Engineer: The target is a cupin type-2 domain-containing protein from Paenibacillus: MDIQHFSAGPHPHPYPNSPFTKKILFQEPGRVVFVLTFDPGQQLPVHKHPGACLYATLLEGAGTVYADGQGVEIAHGQAIRVSGEEEFSYRSREHSKSVLYVTLIQS

The starting binder is a nanobody, numbered sequentially rather than by an antibody scheme: EVQLVESGGGLVQAGESLRLSCAASGSLSDSWEVGWYRQPPGKQREGVAAIGSDGTTYYAESVKGRFAISKANAKNTVYLQMNSLRPEDTAVYYCKVDDDWGDYWGQGTQVTVSS

Computed backbone of the complex, before any changes:
Amino acid sequence: MDIQHFSAGPHPHPYPNSPFTKKILFQEPGRVVFVLTFDPGQQLPVHKHPGACLYATLLEGAGTVYADGQGVEIAHGQAIRVSGEEEFSYRSREHSKSVLYVTLIQS
Amino acid sequence: EVQLVESGGGLVQAGESLRLSCAASGSLSDSWEVGWYRQPPGKQREGVAAIGSDGTTYYAESVKGRFAISKANAKNTVYLQMNSLRPEDTAVYYCKVDDDWGDYWGQGTQVTVSS
């Protein structure tokens, strides 16, 4: 059993003005678990995960998940599943920080 | 998985320029961020410059106006143009690629700037 501890607060940015931060909790062949932390209004750029599936849970805050351009509001405690063939992005609400817990699994 | 190879380092005199290259074994078009770090002698590794997936560039204050980062997705290559080099720019320069699957580091290239 491996336990990773992380803070829900801001993580140090490697560069000034980075749009968000990422912390890898577990990294294994064919899967990775990480946390994304967003300041209000920050956005994860649009991208795909071909051959994989993305599972995410919003641990803190609120924002909009986009899958192939279709936006859905999510809030604390809600979870999503996005196919790797869908374009995925996330935008934190203008007045809310977000902590997004993500698992990416190769199909 | 992405393998990274830096090149273009060397010994130069203050005021001269160097261009570093970072060749990736895989596509950079899926990366969230690609950047350069450096480790000066006896100091901790520090961020130098980065370019995000949307093309937005970021610079440390100490290099702003002198260094320029660019990315050629068709060549899977990231460049760091270093102008007006100073002795304090002496460091091992590392390329880093950040994507969903992990963080990938090159092995580094030495840049030495003599007065």

How does it sit?

Analyst: The predictions give it no settled position on the target. Every structure and binding effect here is inferred by computation, not observed.

Engineer: The first candidate pairs D30N in CDR1 with D100G in CDR3. Does it hold the target as well as the start?

Analyst: Yes, and it is predicted to hold better. A defined pose appears, with N30 grazing target H47, K48 and P50, and G100 lightly meeting target K22, V32, F34, H49 and L104. Both swaps remove a negative charge, and neither can take sole credit. This becomes the current lead.

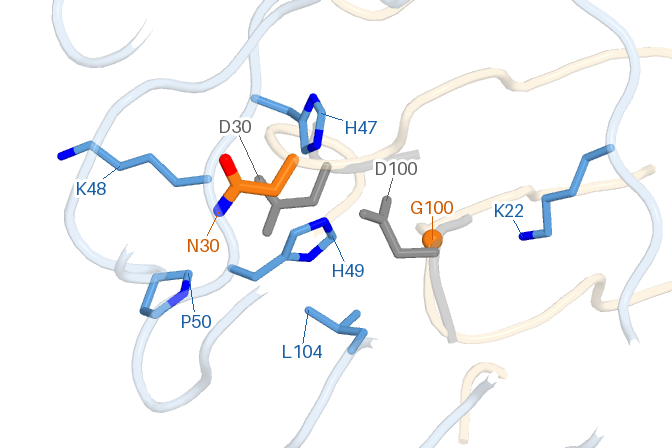
D100G and D30N, with old side chains gray, new ones orange, and target K22, H47, K48, H49, P50 and L104 blue. In every panel, a dashed line is a polar contact in that particular model; the text counts only contacts that most of the models share.

Engineer: What do D99E and D103L, both in CDR3, do to the strength of the complex?

Analyst: Nothing notable is predicted. Position 99 trades a faint touch on target H49 for a backbone hydrogen bond to target K22. Position 103 loses its salt bridge to that lysine and only brushes target I24. Gain and loss may cancel, and the lead stays.

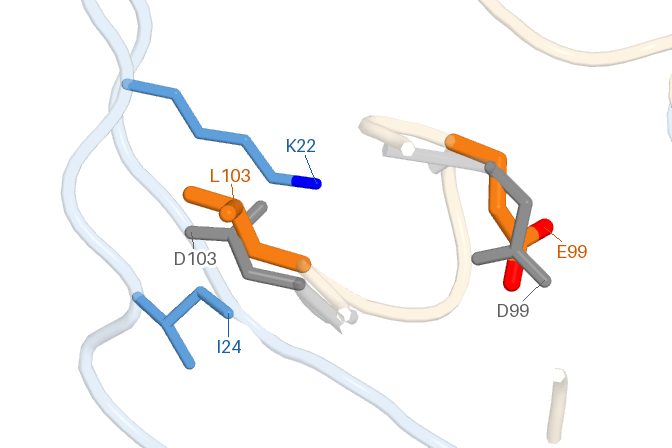
D103L and D99E beside target K22 and I24.

Engineer: How does A50S in CDR2, with D99S, compare with the current lead?

Analyst: It probably matches it. Serine, nearly as small as alanine, still rests against target Y15, and position 99 still skims target H49, so its charge seems dispensable. Neither swap is kept.

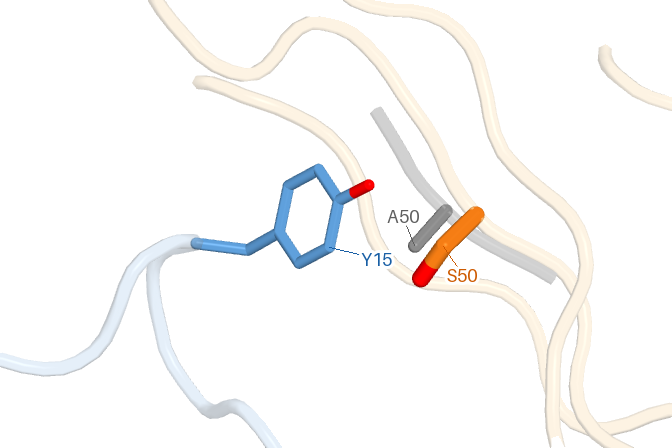
A50S beside target Y15.

Engineer: With S53F in CDR2 and D103N, does the binder hold on as well?

Analyst: Yes, and far better, by prediction. S53 donates a hydrogen bond to the backbone of target V46, whereas phenylalanine lies against target L44, P45 and H47. N103 gives up the K22 salt bridge for packing against target I24 and a backbone hydrogen bond to target Q27. Burying nonpolar surface plausibly helps, though the swaps are not separated. Both enter the current lead.

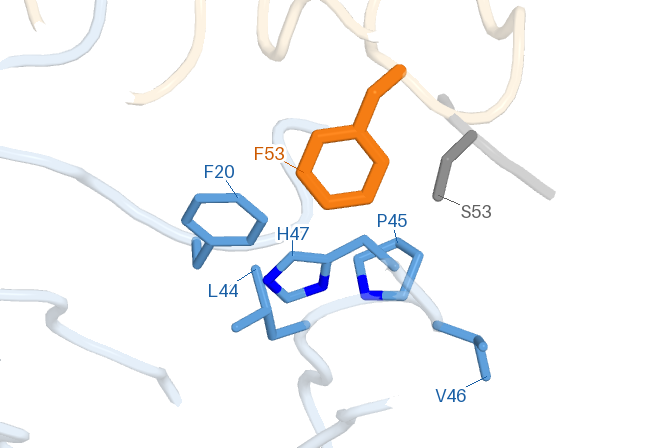
S53F among target F20, L44, P45, V46 and H47.

Engineer: What effect do D54H and Y58N in CDR2 have on the complex?

Analyst: Little, in the model. D54 has no steady partner, and histidine just reaches target P45 and V46. Y58 covers target Y15, N17 and P19, while asparagine keeps only Y15. That loss is tolerated in this pairing, but the lead is unchanged.

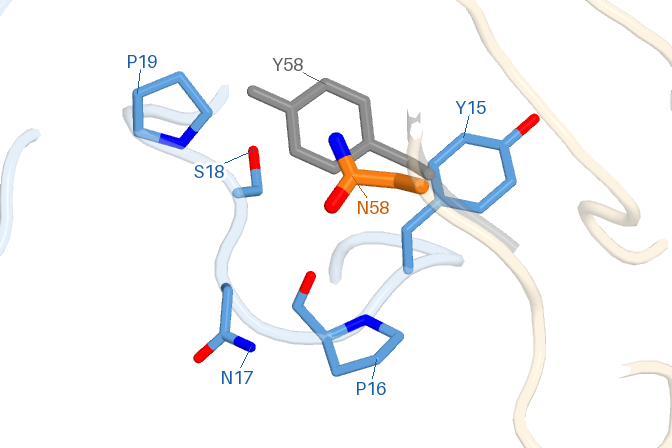
Y58N beside the target loop from Y15 to P19.

Engineer: Evaluate Y58R with G102Q in CDR3 against the lead.

Analyst: It probably underperforms by a wide margin. The binder no longer finds a reliable pose, so there are no new contacts to read. Long side chains replace both the tyrosine on the target's Y15 loop and a glycine close to target I24 and Q27. Either could be responsible.

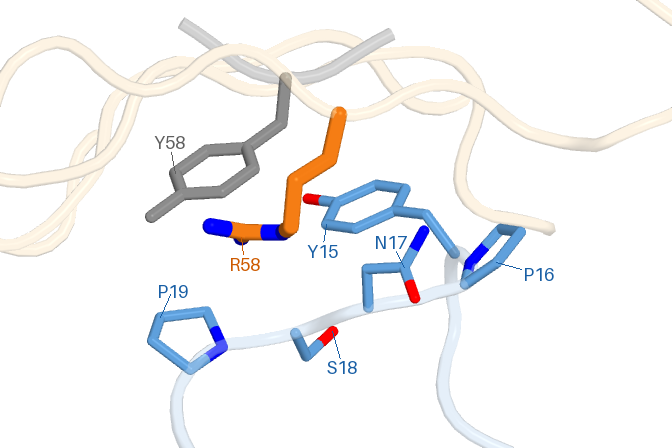
Y58R beside the target loop from Y15 to P19.

Engineer: Does the W101F variant, in CDR3, hold on as well?

Analyst: No, its predicted hold is weaker. Tryptophan spans target G30, R31, A52, L104, I105 and Q106. Phenylalanine loses R31 and I105, suggesting that this patch needs the larger double ring. W101 stays.

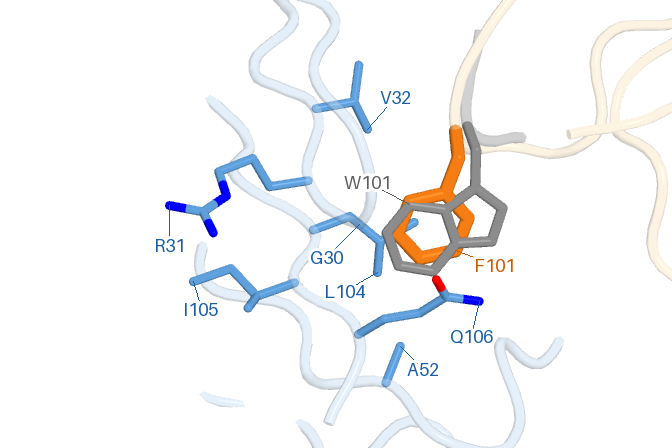
W101F among target G30, R31, A52, L104, I105 and Q106.

Engineer: What does F53V do to the complex?

Analyst: Nothing notable, as modelled. Valine keeps target P45 and H47 but loses L44, and the backbone hydrogen bond to target Q27 passes from binder N103 to W101. An aromatic ring appears unnecessary at 53, though the lead keeps it.

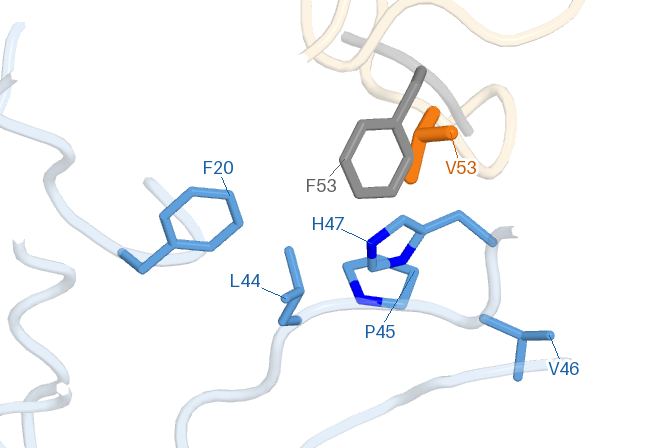
F53V beside target L44, P45 and H47.

Engineer: How does W32F in CDR1 compare with the lead?

Analyst: It probably underperforms. W32 contacts target F20, K22, F34, L36, L44, H47 and H49, and phenylalanine retains only F20 and L44. Binder F53 also loses target L44. The smaller ring seems to underfill a largely hydrophobic pocket, so W32 stays.

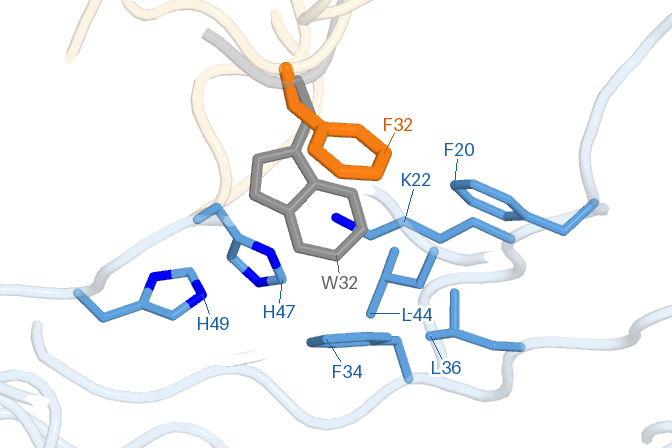
W32F among target F20, K22, F34, L36, L44, H47 and H49.

Engineer: With G102A, does the binder hold on as well?

Analyst: No, it is expected to hold far less well. Glycine only grazes target I24 and Q27, while alanine presses against Q27. Contacts appear elsewhere, but binder N103 loses its bond to Q27 and F53 loses target L44. Perhaps a methyl group crowds the site, or the loop needs backbone angles that favor glycine. G102 stays.

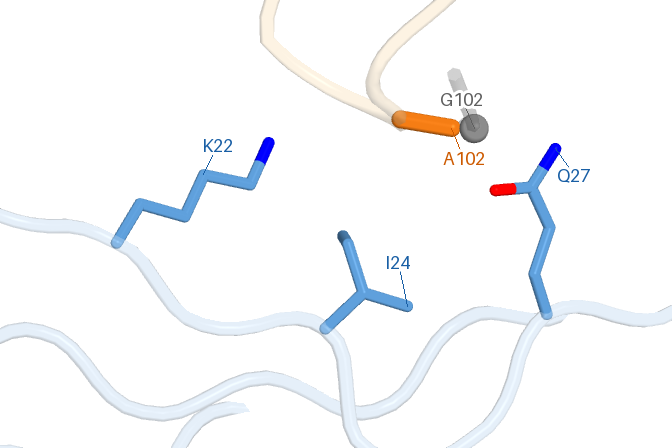
G102A beside target K22, I24 and Q27.

Engineer: What do Y59Q in CDR2 and G100D do to the complex?

Analyst: They are predicted to weaken it greatly. Either residue at 59 just brushes target Y15 and P16. G100 sits lightly by target K22, V32 and L104, whereas aspartate leans on target H49, and binder D98 loses its salt bridge to K22. That points toward position 100 without isolating it. Both swaps are dropped.

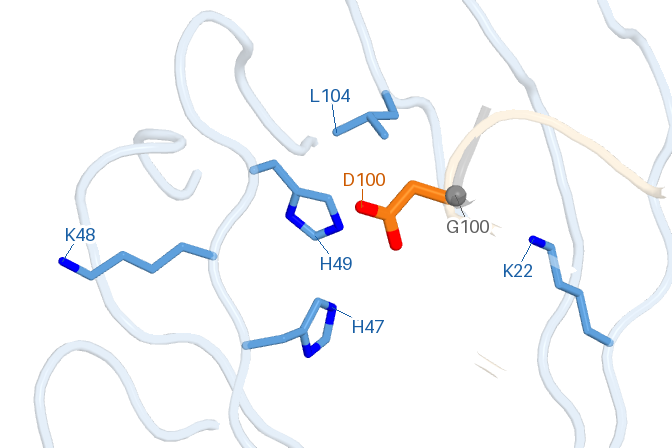
G100D near target K22, H49 and L104.

Engineer: Evaluate F53S with G102R against the lead.

Analyst: It probably falls far short, and no dependable pose remains. Serine removes the nonpolar surface facing target L44, P45 and H47, and arginine adds bulk by target I24 and Q27, where even alanine fares badly. Their shares cannot be told apart.

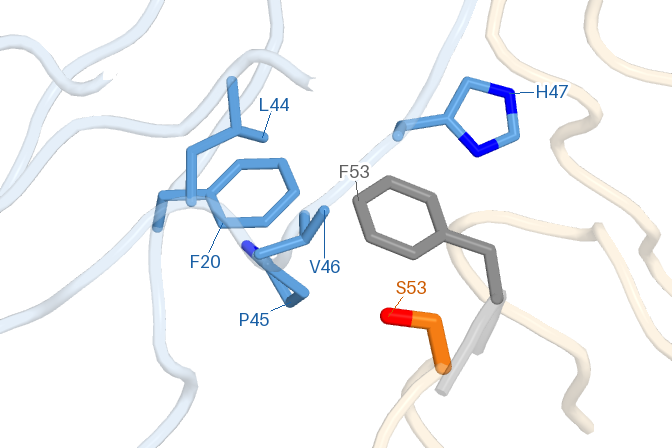
F53S beside target L44, P45 and H47.

Engineer: Does a candidate with A50R and F53V hold on as well?

Analyst: No, less well in the prediction. Arginine keeps alanine's contact with target Y15, reaches target P19 and hydrogen bonds to target S18. Valine again keeps P45 and H47 without L44. Since F53V alone is neutral, arginine is the likelier cause, perhaps by displacing the binder along that loop. Neither is kept.

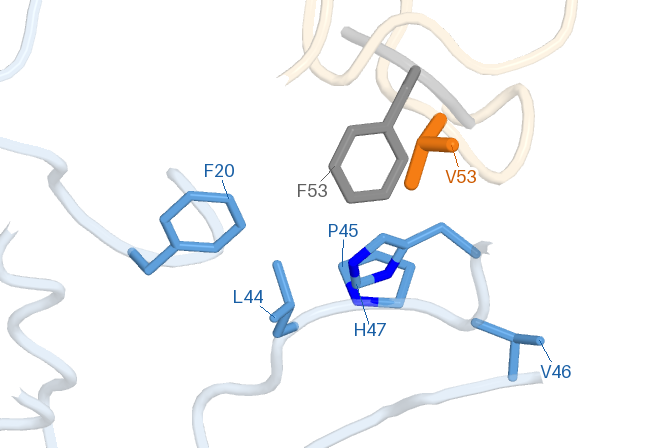
F53V beside target L44, P45 and H47.

Engineer: What do E33Q in CDR1 and F53Y do to the complex?

Analyst: They weaken it, as computed. Glutamine loses E33's faint contact with target Y15. Tyrosine shifts from target L44 and P45 to V46, keeping H47. Its hydroxyl may suit the nonpolar patch poorly, but the lost charge at 33 could also matter. The lead stands.

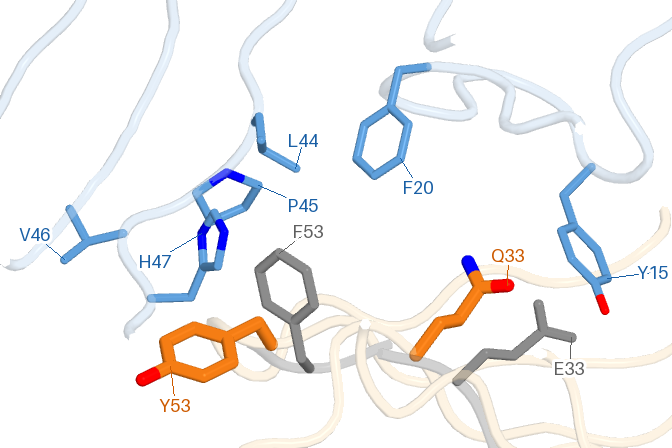
F53Y and E33Q with target Y15, L44, P45, V46 and H47.

Engineer: How does A50L compare with the lead?

Analyst: It probably does far worse. Leucine meets target Y15 just as alanine does, and binder V48 even gains a backbone hydrogen bond there, so the contacts don't explain the drop. With serine tolerated and arginine apparently not, I infer that space is limited. A50 stays.

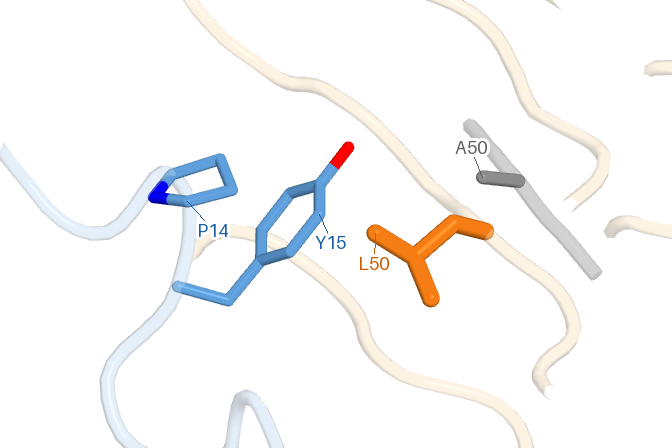
A50L beside target P14 and Y15.

Engineer: Does the F53I variant hold on as well?

Analyst: Yes, and its predicted hold is better. Isoleucine keeps target P45 and H47 and loses L44, while binder N103 loses its bond to target Q27. Valine has the same partners without the gain, so the contacts give no explanation, though isoleucine's extra carbon may fit more snugly. I53 joins the current lead.

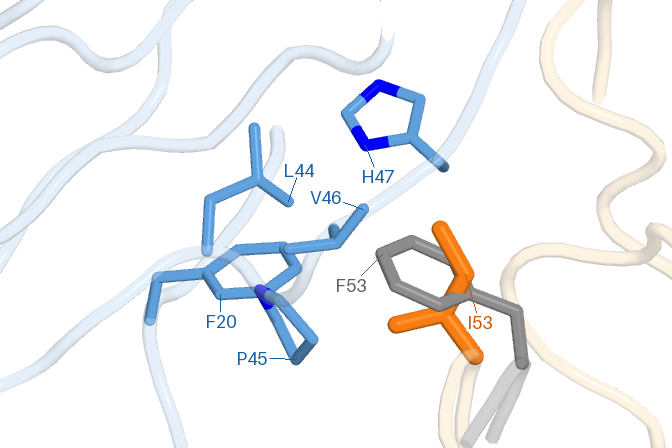
F53I beside target L44, P45 and H47.

Engineer: What does Y58E do to the complex?

Analyst: The model says it weakens it. Glutamate keeps target Y15 and N17 and adds a hydrogen bond to N17, but loses target P19. The earlier asparagine candidate loses P19 without a net penalty, so placing a charge against this loop may be the trouble. Y58 stays.

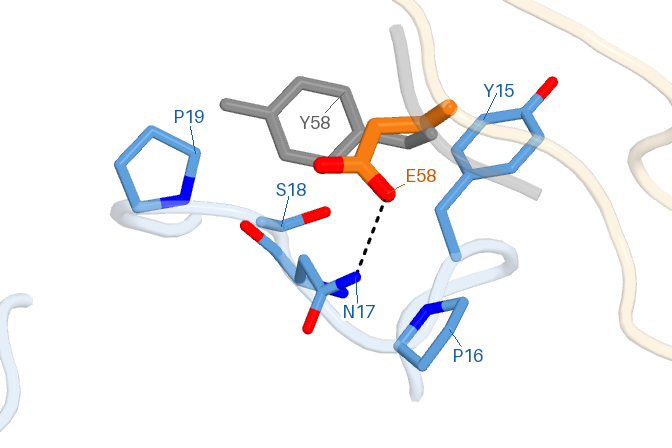
Y58E beside the target loop from Y15 to P19.

Engineer: Evaluate T56H in CDR2 with G100D against the lead.

Analyst: It probably underperforms badly. Neither residue at 56 has a steady target contact. In place of glycine's light touches, D100 hydrogen bonds to target H49 and presses against it and target L104. Meanwhile binder W32 loses H49 and D54 loses target P45. Aspartate is again the suspect, and neither swap is kept.

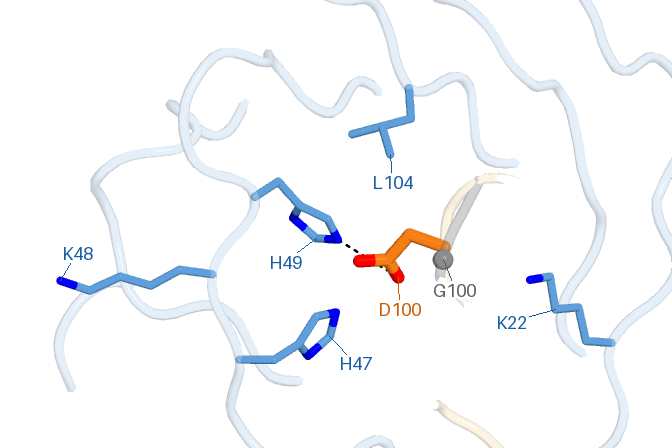
G100D near target K22, H49 and L104.

Engineer: With G100D alone, does the binder hold on as well?

Analyst: No, it is predicted to hold far less well. Glycine skims target K22, V32, F34 and L104, while aspartate makes the same H49 hydrogen bond and meets L104. Binder W32 loses target K22 and H49, and I53 loses target H47. Aspartate seems to intrude on the tryptophan's pocket. This swap suffices for a large loss, suggesting that D100G matters in the first candidate. G100 stays.

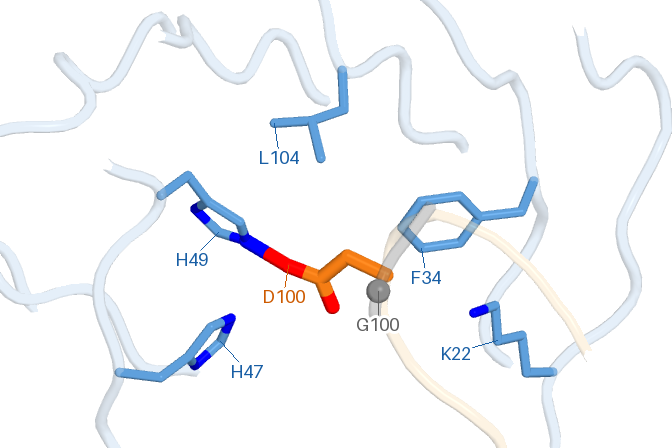
G100D among target K22, F34, H47, H49 and L104.

Engineer: Which design comes out best overall?

Analyst: The one carrying D30N, S53I, D100G and D103N. It is predicted to bind far better than the start, with moderate confidence in the interface: EVQLVESGGGLVQAGESLRLSCAASGSLSNSWEVGWYRQPPGKQREGVAAIGIDGTTYYAESVKGRFAISKANAKNTVYLQMNSLRPEDTAVYYCKVDDGWGNYWGQGTQVTVSS

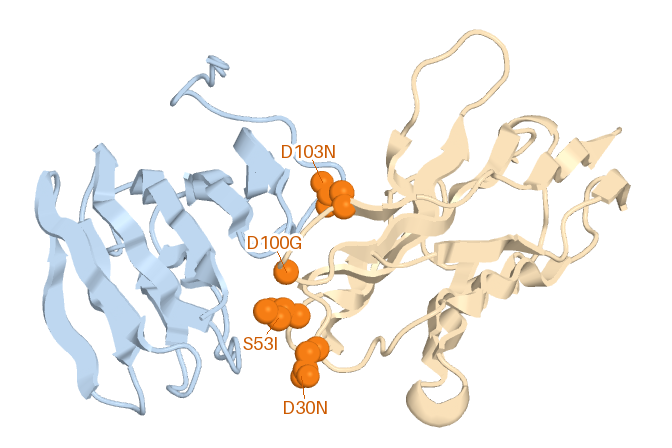
The whole final complex, with the target pale blue, the binder pale orange and side chains that differ from the start as orange spheres.

Engineer: So what does this target want from a binder?

Analyst: The predictions favor two tryptophans, W32 in the pocket around target F20, F34 and L36, and W101 across the patch from target G30 and R31 to L104, I105 and Q106. Position 53 does best with a branched hydrophobic side chain, isoleucine, against target P45 and H47.

On the target's Y15 loop, they favor a small residue at binder 50 and an uncharged one, such as tyrosine, at 58. Binder D98 pairs with target K22, Y104 hydrogen bonds to target Q27, and D54 and E61 rest against target P45 and P16, though none of these is tested alone.

Glycine is favored at binder 100 and 102. The things to avoid are shrinking either tryptophan, adding bulk at 50 or 102, and placing an acid at 58 or 100, even when it brings a new hydrogen bond.